Substitutions in a minibinder against a TfoX-like protein

The target was a TfoX-like protein from Roseobacteraceae, possibly a single domain of it.

Target sequence: MALGDSDIAFALELFEPLGDLTTRRMFGGMAIYHQGVIFALLRSDATLLLKAEGDFRARLEADGWDRWTHTRKNGTETSMPYYIIPSEVLDDPESASDLARASLDSR

Starting binder: QEEEEEEEDLTIREAREALELLRDFMEFWQDIIEDGGKPSKDDVRMYKEMQKEFKSFEKALLKLLKAQ

Predicted complex (target, then binder):
């Protein structure tokens, strides 16, 4: 399923309180920038993911967020530093924007 | 600055960010392709698109750095 205009509009409205948002289509999805820094991805299936590294990553994992992973045949995992944004956060723009700021600060 | 309008603006910072993302993603996708299963045509096409985009951003970054 390809990204629709409504999926893109949702993501931009969610993070609008940050200001200074730009986007760039890449590999069927969309990278979302704040002041030239990527903090979120909108995947081609419309899944919205938040970039997290360092201590912020550990916080999200402790809160039960799922990391974008692939499990190899031998059972080991490889992953992207991106976490699926839970529905309760998608329903709360203030929370989403606060977490986006935390993502940006972890850089 | 008018070069920072909409989707056509690209800064050095934005290009470096895109290259980092694409490098991580190409490694990730290569693991999927090489994991012993038959890669789908869509998976291979996605990987090739990532490579094409990486080269494009790399070329753009070099051009921007030379213009400094």
């Amino acid at each position: 399923m390809a990204l629709g205009d409504s999926d893109i509009a949702f993501a931009l409205e969610l993070f609008e309180p940050l200001g200074d948002l730009t986007t760039r289509r890449m590999f069927g999805g969309m990278a979302i920038y704040h002041q030239g820094v990527i903090f979120a991805l909108l995947r081609s299936d419309a899944t919205l993911l938040l970039k997290a590294e360092g201590d912020f990553r550990a916080r999200l994992e402790a809160d039960g967020w799922d990391r974008w992973t692939h499990t190899r045949k031998n059972g080991t995992e490889t992953s992207m530093p991106y976490y699926i944004i839970p529905s309760e956060v998608l329903d709360d723009p203030e929370s989403a924007s606060d977490l986006a700021r935390a993502s940006l600060d972890s850089r | 600055q008018e070069e920072e309008e909409e989707e056509e603006d690209l800064t050095i910072r934005e290009a470096r960010e895109a290259l980092e993302l694409l490098r991580d993603f190409m490694e990730f996708w290569q693991d999927i392709i090489e994991d012993g299963g038959k890669p789908s045509k869509d998976d291979v096409r996605m990987y090739k698109e990532m490579q094409k985009e990486f080269k494009s951003f790399e070329k753009a970054l070099l051009k921007l750095l030379k213009a400094q």

All structures and changes in binding described here were computed, and none was measured.

1. With E14W+I32Q applied to the starting binder, predicted binding fell sharply. On binder helix 2, E14 had lain against target Y33 and G36, with a backbone hydrogen bond to Y33, while I32 had rested on target H70. The variant could not be placed reliably, so its contacts were unknown. A bulky indole at one site or a polar amide at the other could have been responsible.

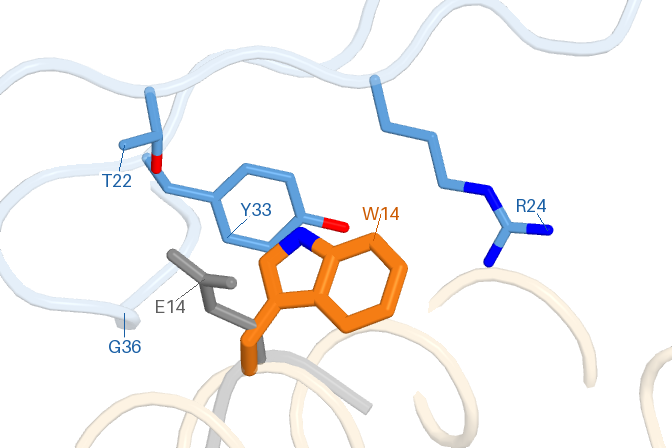
Binder E14W near target T22, R24, Y33 and G36, with the old side chain gray, the new one orange and target residues blue. Only one of the repeated predictions is pictured each time, with dashes for its possible hydrogen bonds; the text counts only contacts that most of the models share.

2. Judged against the incumbent, E8V+E20L+I32P conferred greatly diminished predicted binding. Binder loop residue E8 had only grazed target R24, but E20 had formed salt bridges with target K51 and R107, which leucine cannot make. Proline at position 32 lacks a backbone NH and may have distorted helix 2. No dependable structure emerged to test either explanation.

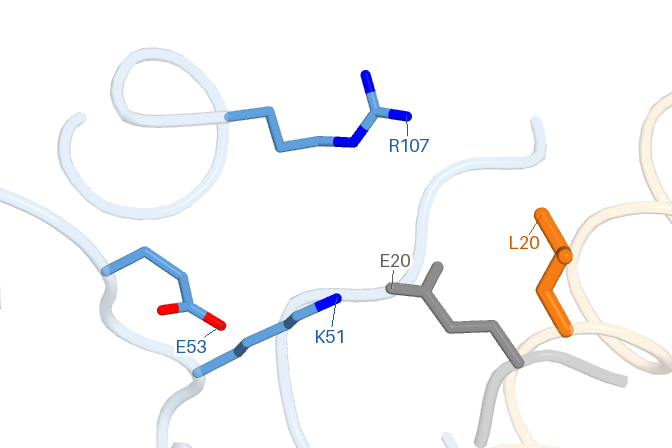
Binder E20L beside target K51, E53 and R107.

3. L10E+I32V appeared strongly detrimental to modelled binding. Binder L10 had brushed target R24, whereas E10 lay against target Q35, and V32 still touched target H70. Binder E14 lost its backbone hydrogen bond to target Y33 and gained a hydrogen bond to T22, while binder M46 left target F27. These scattered changes suggested a shifted binder, attributable to neither substitution alone.

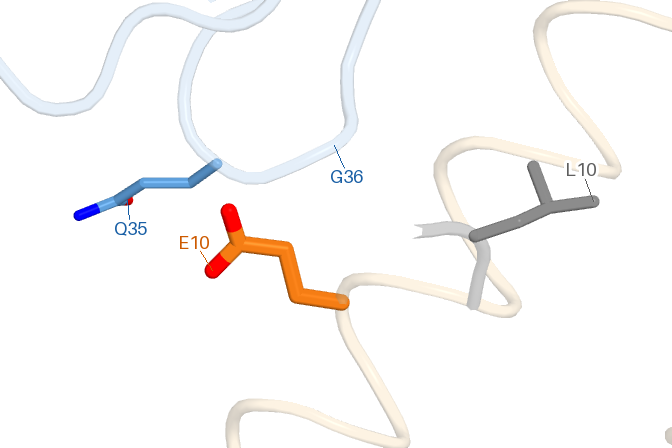
Binder L10E near target Q35 and G36, with the old binder superimposed on the new pose.

4. The D24E+D42L substitutions left predicted affinity about the same, and the incumbent stayed. Binder D24 had touched target M80, and the longer glutamate also reached P81, keeping a negative charge beside these nonpolar residues. Binder position 42, on helix 3, made no lasting target contact as either aspartate or leucine.

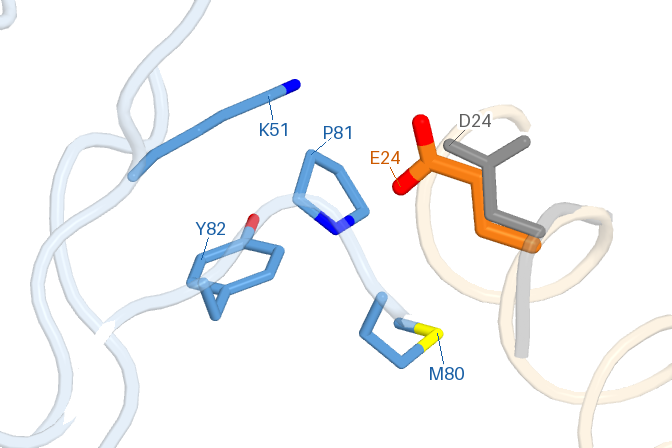
Binder D24E among target K51, M80, P81 and Y82.

5. With E8R+L10I+E49Q applied, binding was presumably enhanced, and this design became the incumbent. In the binder loop, I10 settled against target R24, which leucine had only skimmed, while R8 remained at its fringe. On helix 3, Q49 came lightly into contact with target F27 and G28. Binder E14 gained a hydrogen bond to target T22, and binder E20 lost its salt bridge to K51. Closer packing by the branched isoleucine may have helped, though its effect was not isolated.

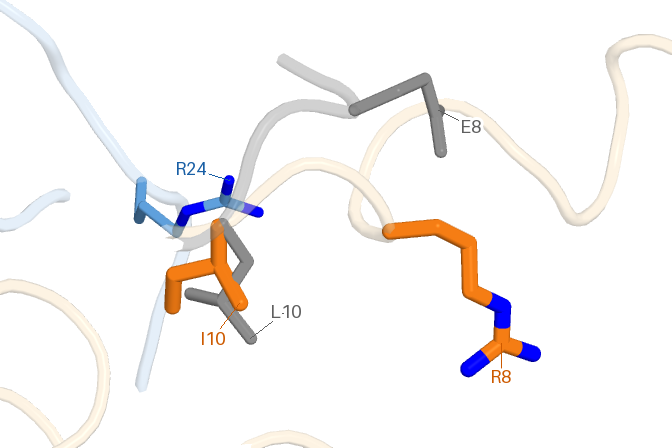
Binder E8R and L10I around target R24, with the old binder overlaid on the new pose.

6. Relative to the incumbent, I10W+I32M+M50L gave much weaker predicted binding. The large W10 hardly met target R24, and neighbouring binder D9 lost its backbone hydrogen bond to that residue. M32 and L50 kept their respective contacts with target H70 and F27, yet binder D31 lost its hydrogen bond to target T78 and binder M46 left F27. Preserving hydrophobic character was apparently not enough to preserve the fit.

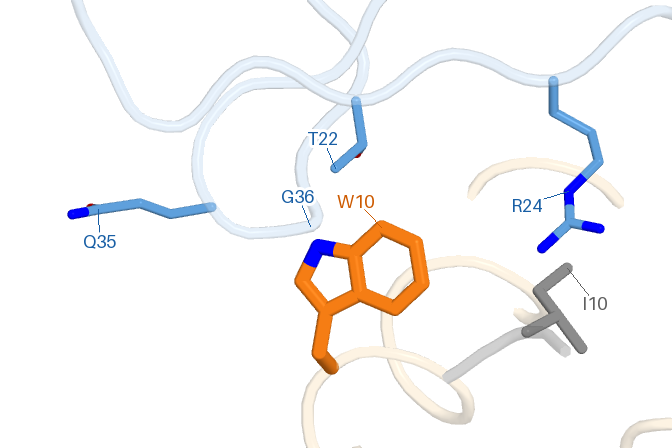
Binder I10W near target T22, R24, Q35 and G36, with the old binder superimposed on the new pose.

7. E14F+F25Y+F28W appeared highly unfavorable for computed binding. Binder F25 had nestled among target F27, L41, W68 and M80, and binder F28 had covered W68, T69, H70, T78, S79 and M80. An added hydroxyl or a larger ring might have disturbed these sites, and phenylalanine could not replace the hydrogen bond from binder E14 to target T22. The variant's placement was too uncertain to tell.

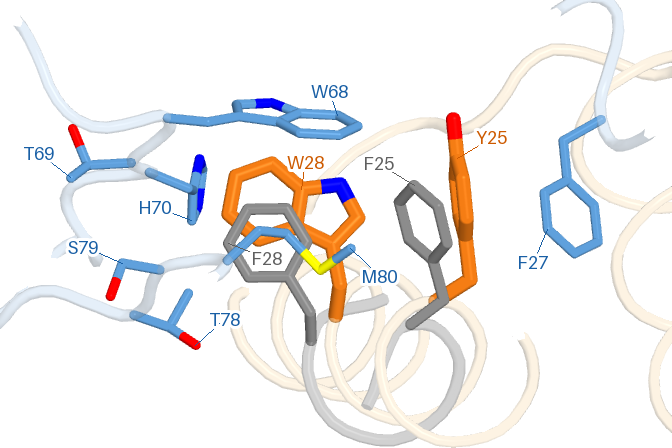
Binder F25Y and F28W with target F27, W68, T69, H70, T78, S79 and M80.

8. The R13F+F28I substitutions compromised predicted affinity. Binder R13 had hydrogen-bonded to the backbone of target Q35 and lain against G36, whereas F13 only brushed G36. I28 retained just T78 and M80 of the broad target surface under the former ring, suggesting that isoleucine was too small to cover it. Binder L21 also left target M26 and Y82, and a new salt bridge between binder E14 and target R24 did not make up the difference.

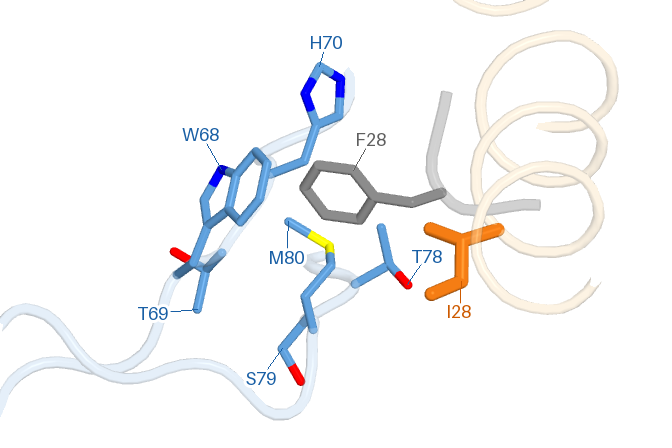
Binder F28I facing target W68, T69, H70, T78, S79 and M80.

9. With E6N+D31S applied, modelled binding improved, giving a new incumbent. On binder helix 1, N6 made slight contact with target R24, where glutamate had made no steady contact. S31 stayed against target T78 but gave up the aspartate's hydrogen bond to it and salt bridge to R72. Binder E14 gained a salt bridge to target R24, which may have contributed, although the contacts did not clearly explain the gain.

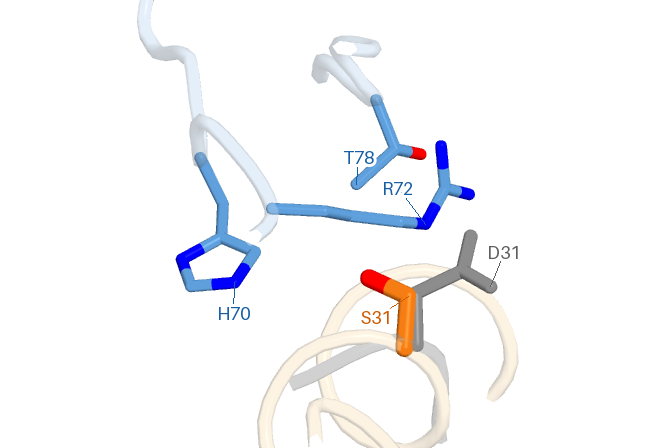
Binder D31S beside target H70, R72 and T78.

10. Compared with the incumbent, D9E+F28I+I32V conferred far poorer predicted binding. Binder E9 kept the backbone hydrogen bond to target R24, and V32 stayed on target H70. I28 again reached only target T78 and M80, while binder L21 left Y82 and binder D24 left M80. New polar links from binder S31 and D35 to target R72 did not compensate. The repeated pattern suggested that the F28 ring helped seat the middle of helix 2.

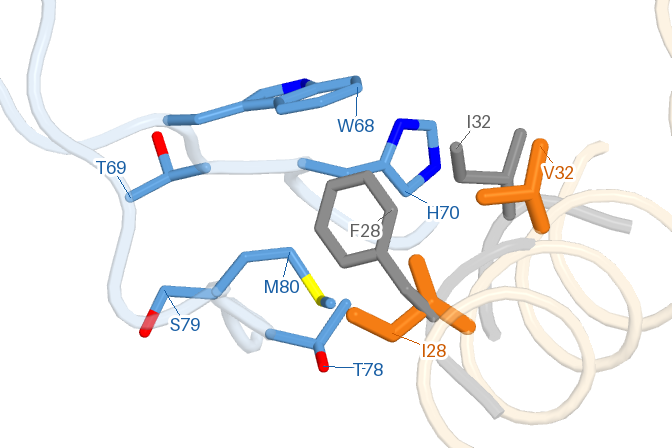
Binder F28I and I32V with target W68, T69, H70, T78, S79 and M80.

11. A18S+L21E+F57V appeared very damaging to predicted binding. Binder L21 had occupied a hydrophobic patch of target M26, F27, I38, L41 and Y82. E21 formed a salt bridge to K51 and a hydrogen bond to Y82, but left M26, F27 and L41. Binder S18 traded contact with target M26 for a hydrogen bond to Y33, and V57 on helix 3 no longer reached R24 or M26. The new polar bonds probably could not repay the loss of nonpolar cover around M26.

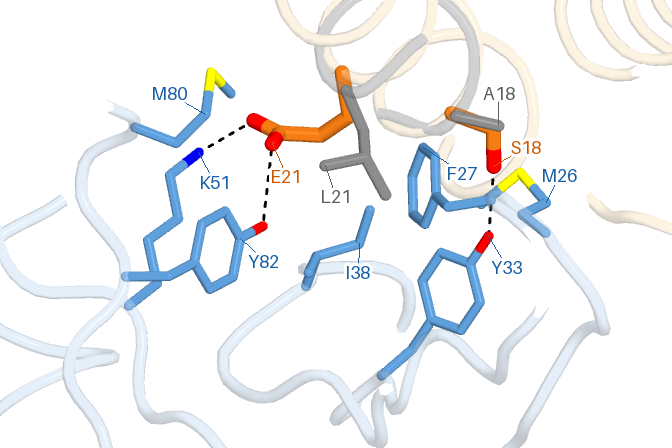
Binder A18S and L21E among target M26, F27, Y33, I38, K51, M80 and Y82.

12. The A18V+E20L+L22D substitutions cut predicted affinity severely. Binder A18 and L22 had both rested on target M26, while E20 was by now only marginally in touch with target K51 and R107. No trustworthy arrangement was found for the variant. Added bulk at position 18 and a carboxylate beside the methionine were both plausible causes.

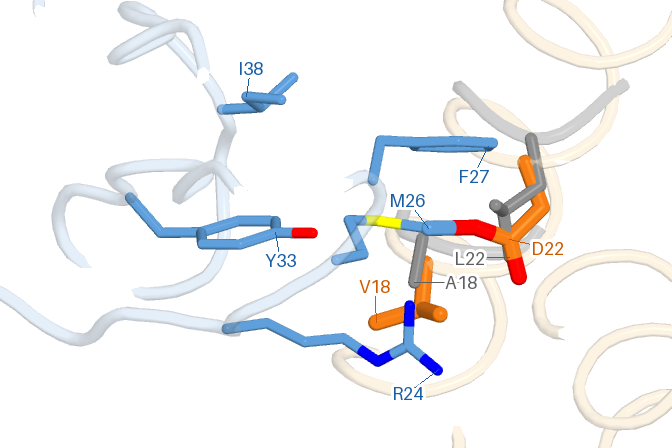
Binder A18V and L22D near target R24, M26, F27, Y33 and I38.

13. With I10L+E17M+E53A applied, binding was presumably much reduced, and the complex could not be modelled with confidence. Binder E17 had hydrogen-bonded to the backbone of target I38 and paired with R107. Binder E53 had lain on target M26 and hydrogen-bonded to the backbone of F27. Methionine and alanine could not supply these polar bonds, which seemed a likelier cause than restoring the original leucine at position 10.

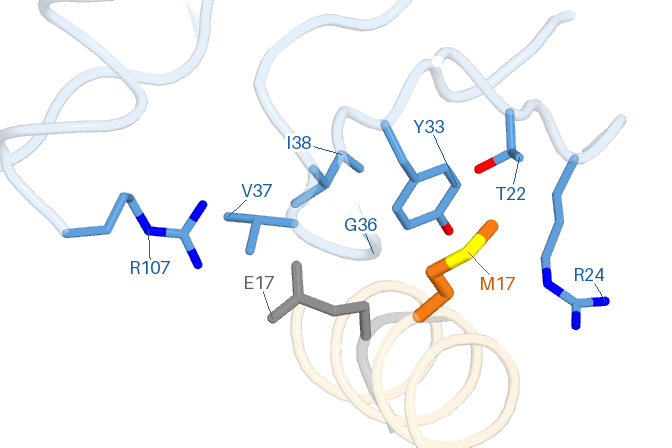
Binder E17M with target T22, R24, Y33, G36, V37, I38 and R107.

14. Judged against the incumbent, E7L+D24L+G37S conferred improved predicted binding and replaced it. Binder L24 lay on target M80 and P81, as glutamate had without benefit in design 4, so a nonpolar side chain may have suited them better. Binder L7 grazed target R24, and S37, like the glycine before it, only skimmed target K73. Binder N6 now packed against target R24 and hydrogen-bonded with R24 and R25, while binder D9 lost its backbone bond to R24. The gain could have arisen at either site.

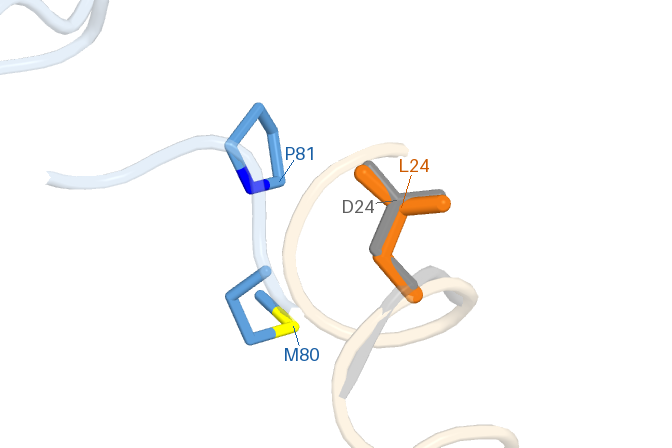
Binder D24L beside target M80 and P81.

15. R13L+D42L+L62K appeared inconsequential for predicted binding and was not kept. Binder L13 stayed against target G36 but lacked the arginine's hydrogen bond to the Q35 backbone. Binder positions 42 and 62 had no persistent target contact before or after. That hydrogen bond thus seemed dispensable, making F28I the likelier source of the loss in design 8.

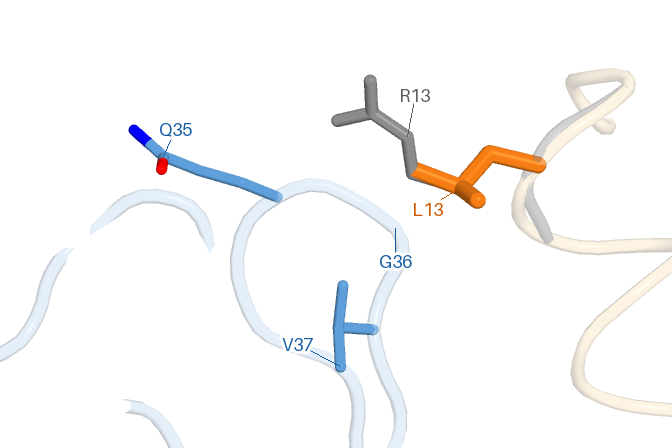
Binder R13L near target Q35, G36 and V37.

16. The I10Y+E17Y substitutions greatly weakened computed affinity. Binder Y10 lost contact with target R24, and binder N6 came away from R24 and R25. Y17 still touched target V37 and I38, but lacked the glutamate's contact with Y33, hydrogen bond to the I38 backbone and salt bridge to R107. The ring apparently reproduced only part of the glutamate's role, though either substitution could have driven the loss.

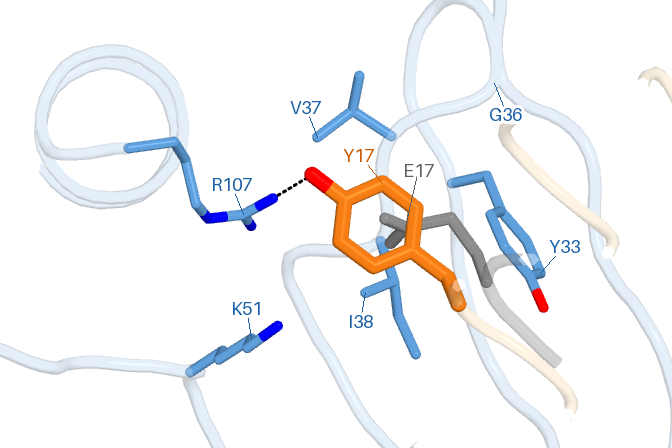
Binder E17Y among target Y33, G36, V37, I38, K51 and R107.

17. With A18V+L22E+M46L applied, predicted binding dropped steeply. Binder V18 lay against target R24 and Y33 instead of M26. E22 touched target M26 and F27 and formed a salt bridge with R24, while L46 lost the methionine's contact with F27. Binder N6 again released target R24 and R25. As in design 12, a larger residue 18 and an acidic residue 22 may have been ill suited to the surface around M26.

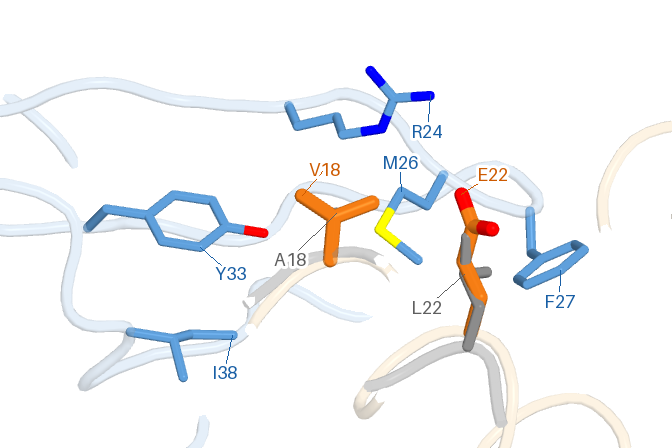
Binder A18V and L22E near target R24, M26, F27, Y33 and I38.

Design 14 was the best overall, with a confidently modelled interface and far better predicted binding than the start. It carried E6N+E7L+E8R+L10I+D24L+D31S+G37S+E49Q, accumulated through designs 5, 9 and 14.

Final binder: QEEEENLRDITIREAREALELLRLFMEFWQSIIEDGSKPSKDDVRMYKQMQKEFKSFEKALLKLLKAQ

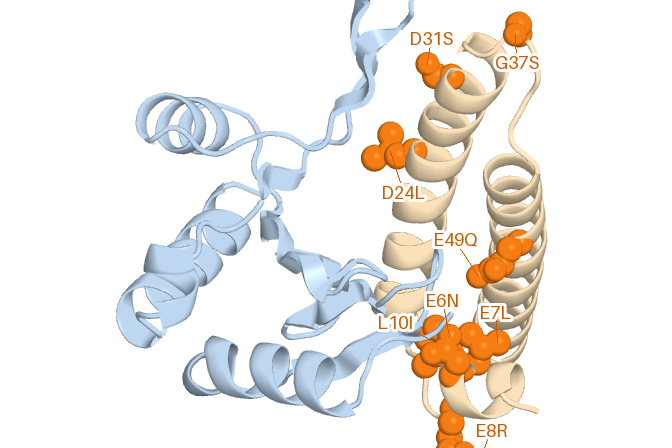
The whole final complex, with the target pale blue, the binder pale orange and side chains that differ from the start as orange spheres.

For this target, the predictions favored a binder whose helix 2 presented a nonpolar face. A small A18, with L21 and L22, covered target M26. L24 lay on target M80 and P81, F25 met F27, L41, W68 and M80, F28 spanned W68 to H70 and T78 to M80, and I32 rested on H70. From helix 3, binder M46 and M50 covered target F27, and F57 lay on R24 and M26.

Around this face, the predictions favored acidic binder residues: E14 for target T22 and R24, E17 for the I38 backbone and R107, D35 for H70 and K73, and E53 for the F27 backbone. Binder N6 and I10 held the target strand around R24, while positions 13, 42 and 62 seemed tolerant of the substitutions tried.

The predictions argued against aromatics at binder positions 10, 14 and 17, acids at 21 and 22, enlarging A18, resizing F28, and every tested replacement of I32. Because substitutions always came in groups, these preferences remained inferences, and salt bridges gained at the expense of the nonpolar face did not rescue predicted binding.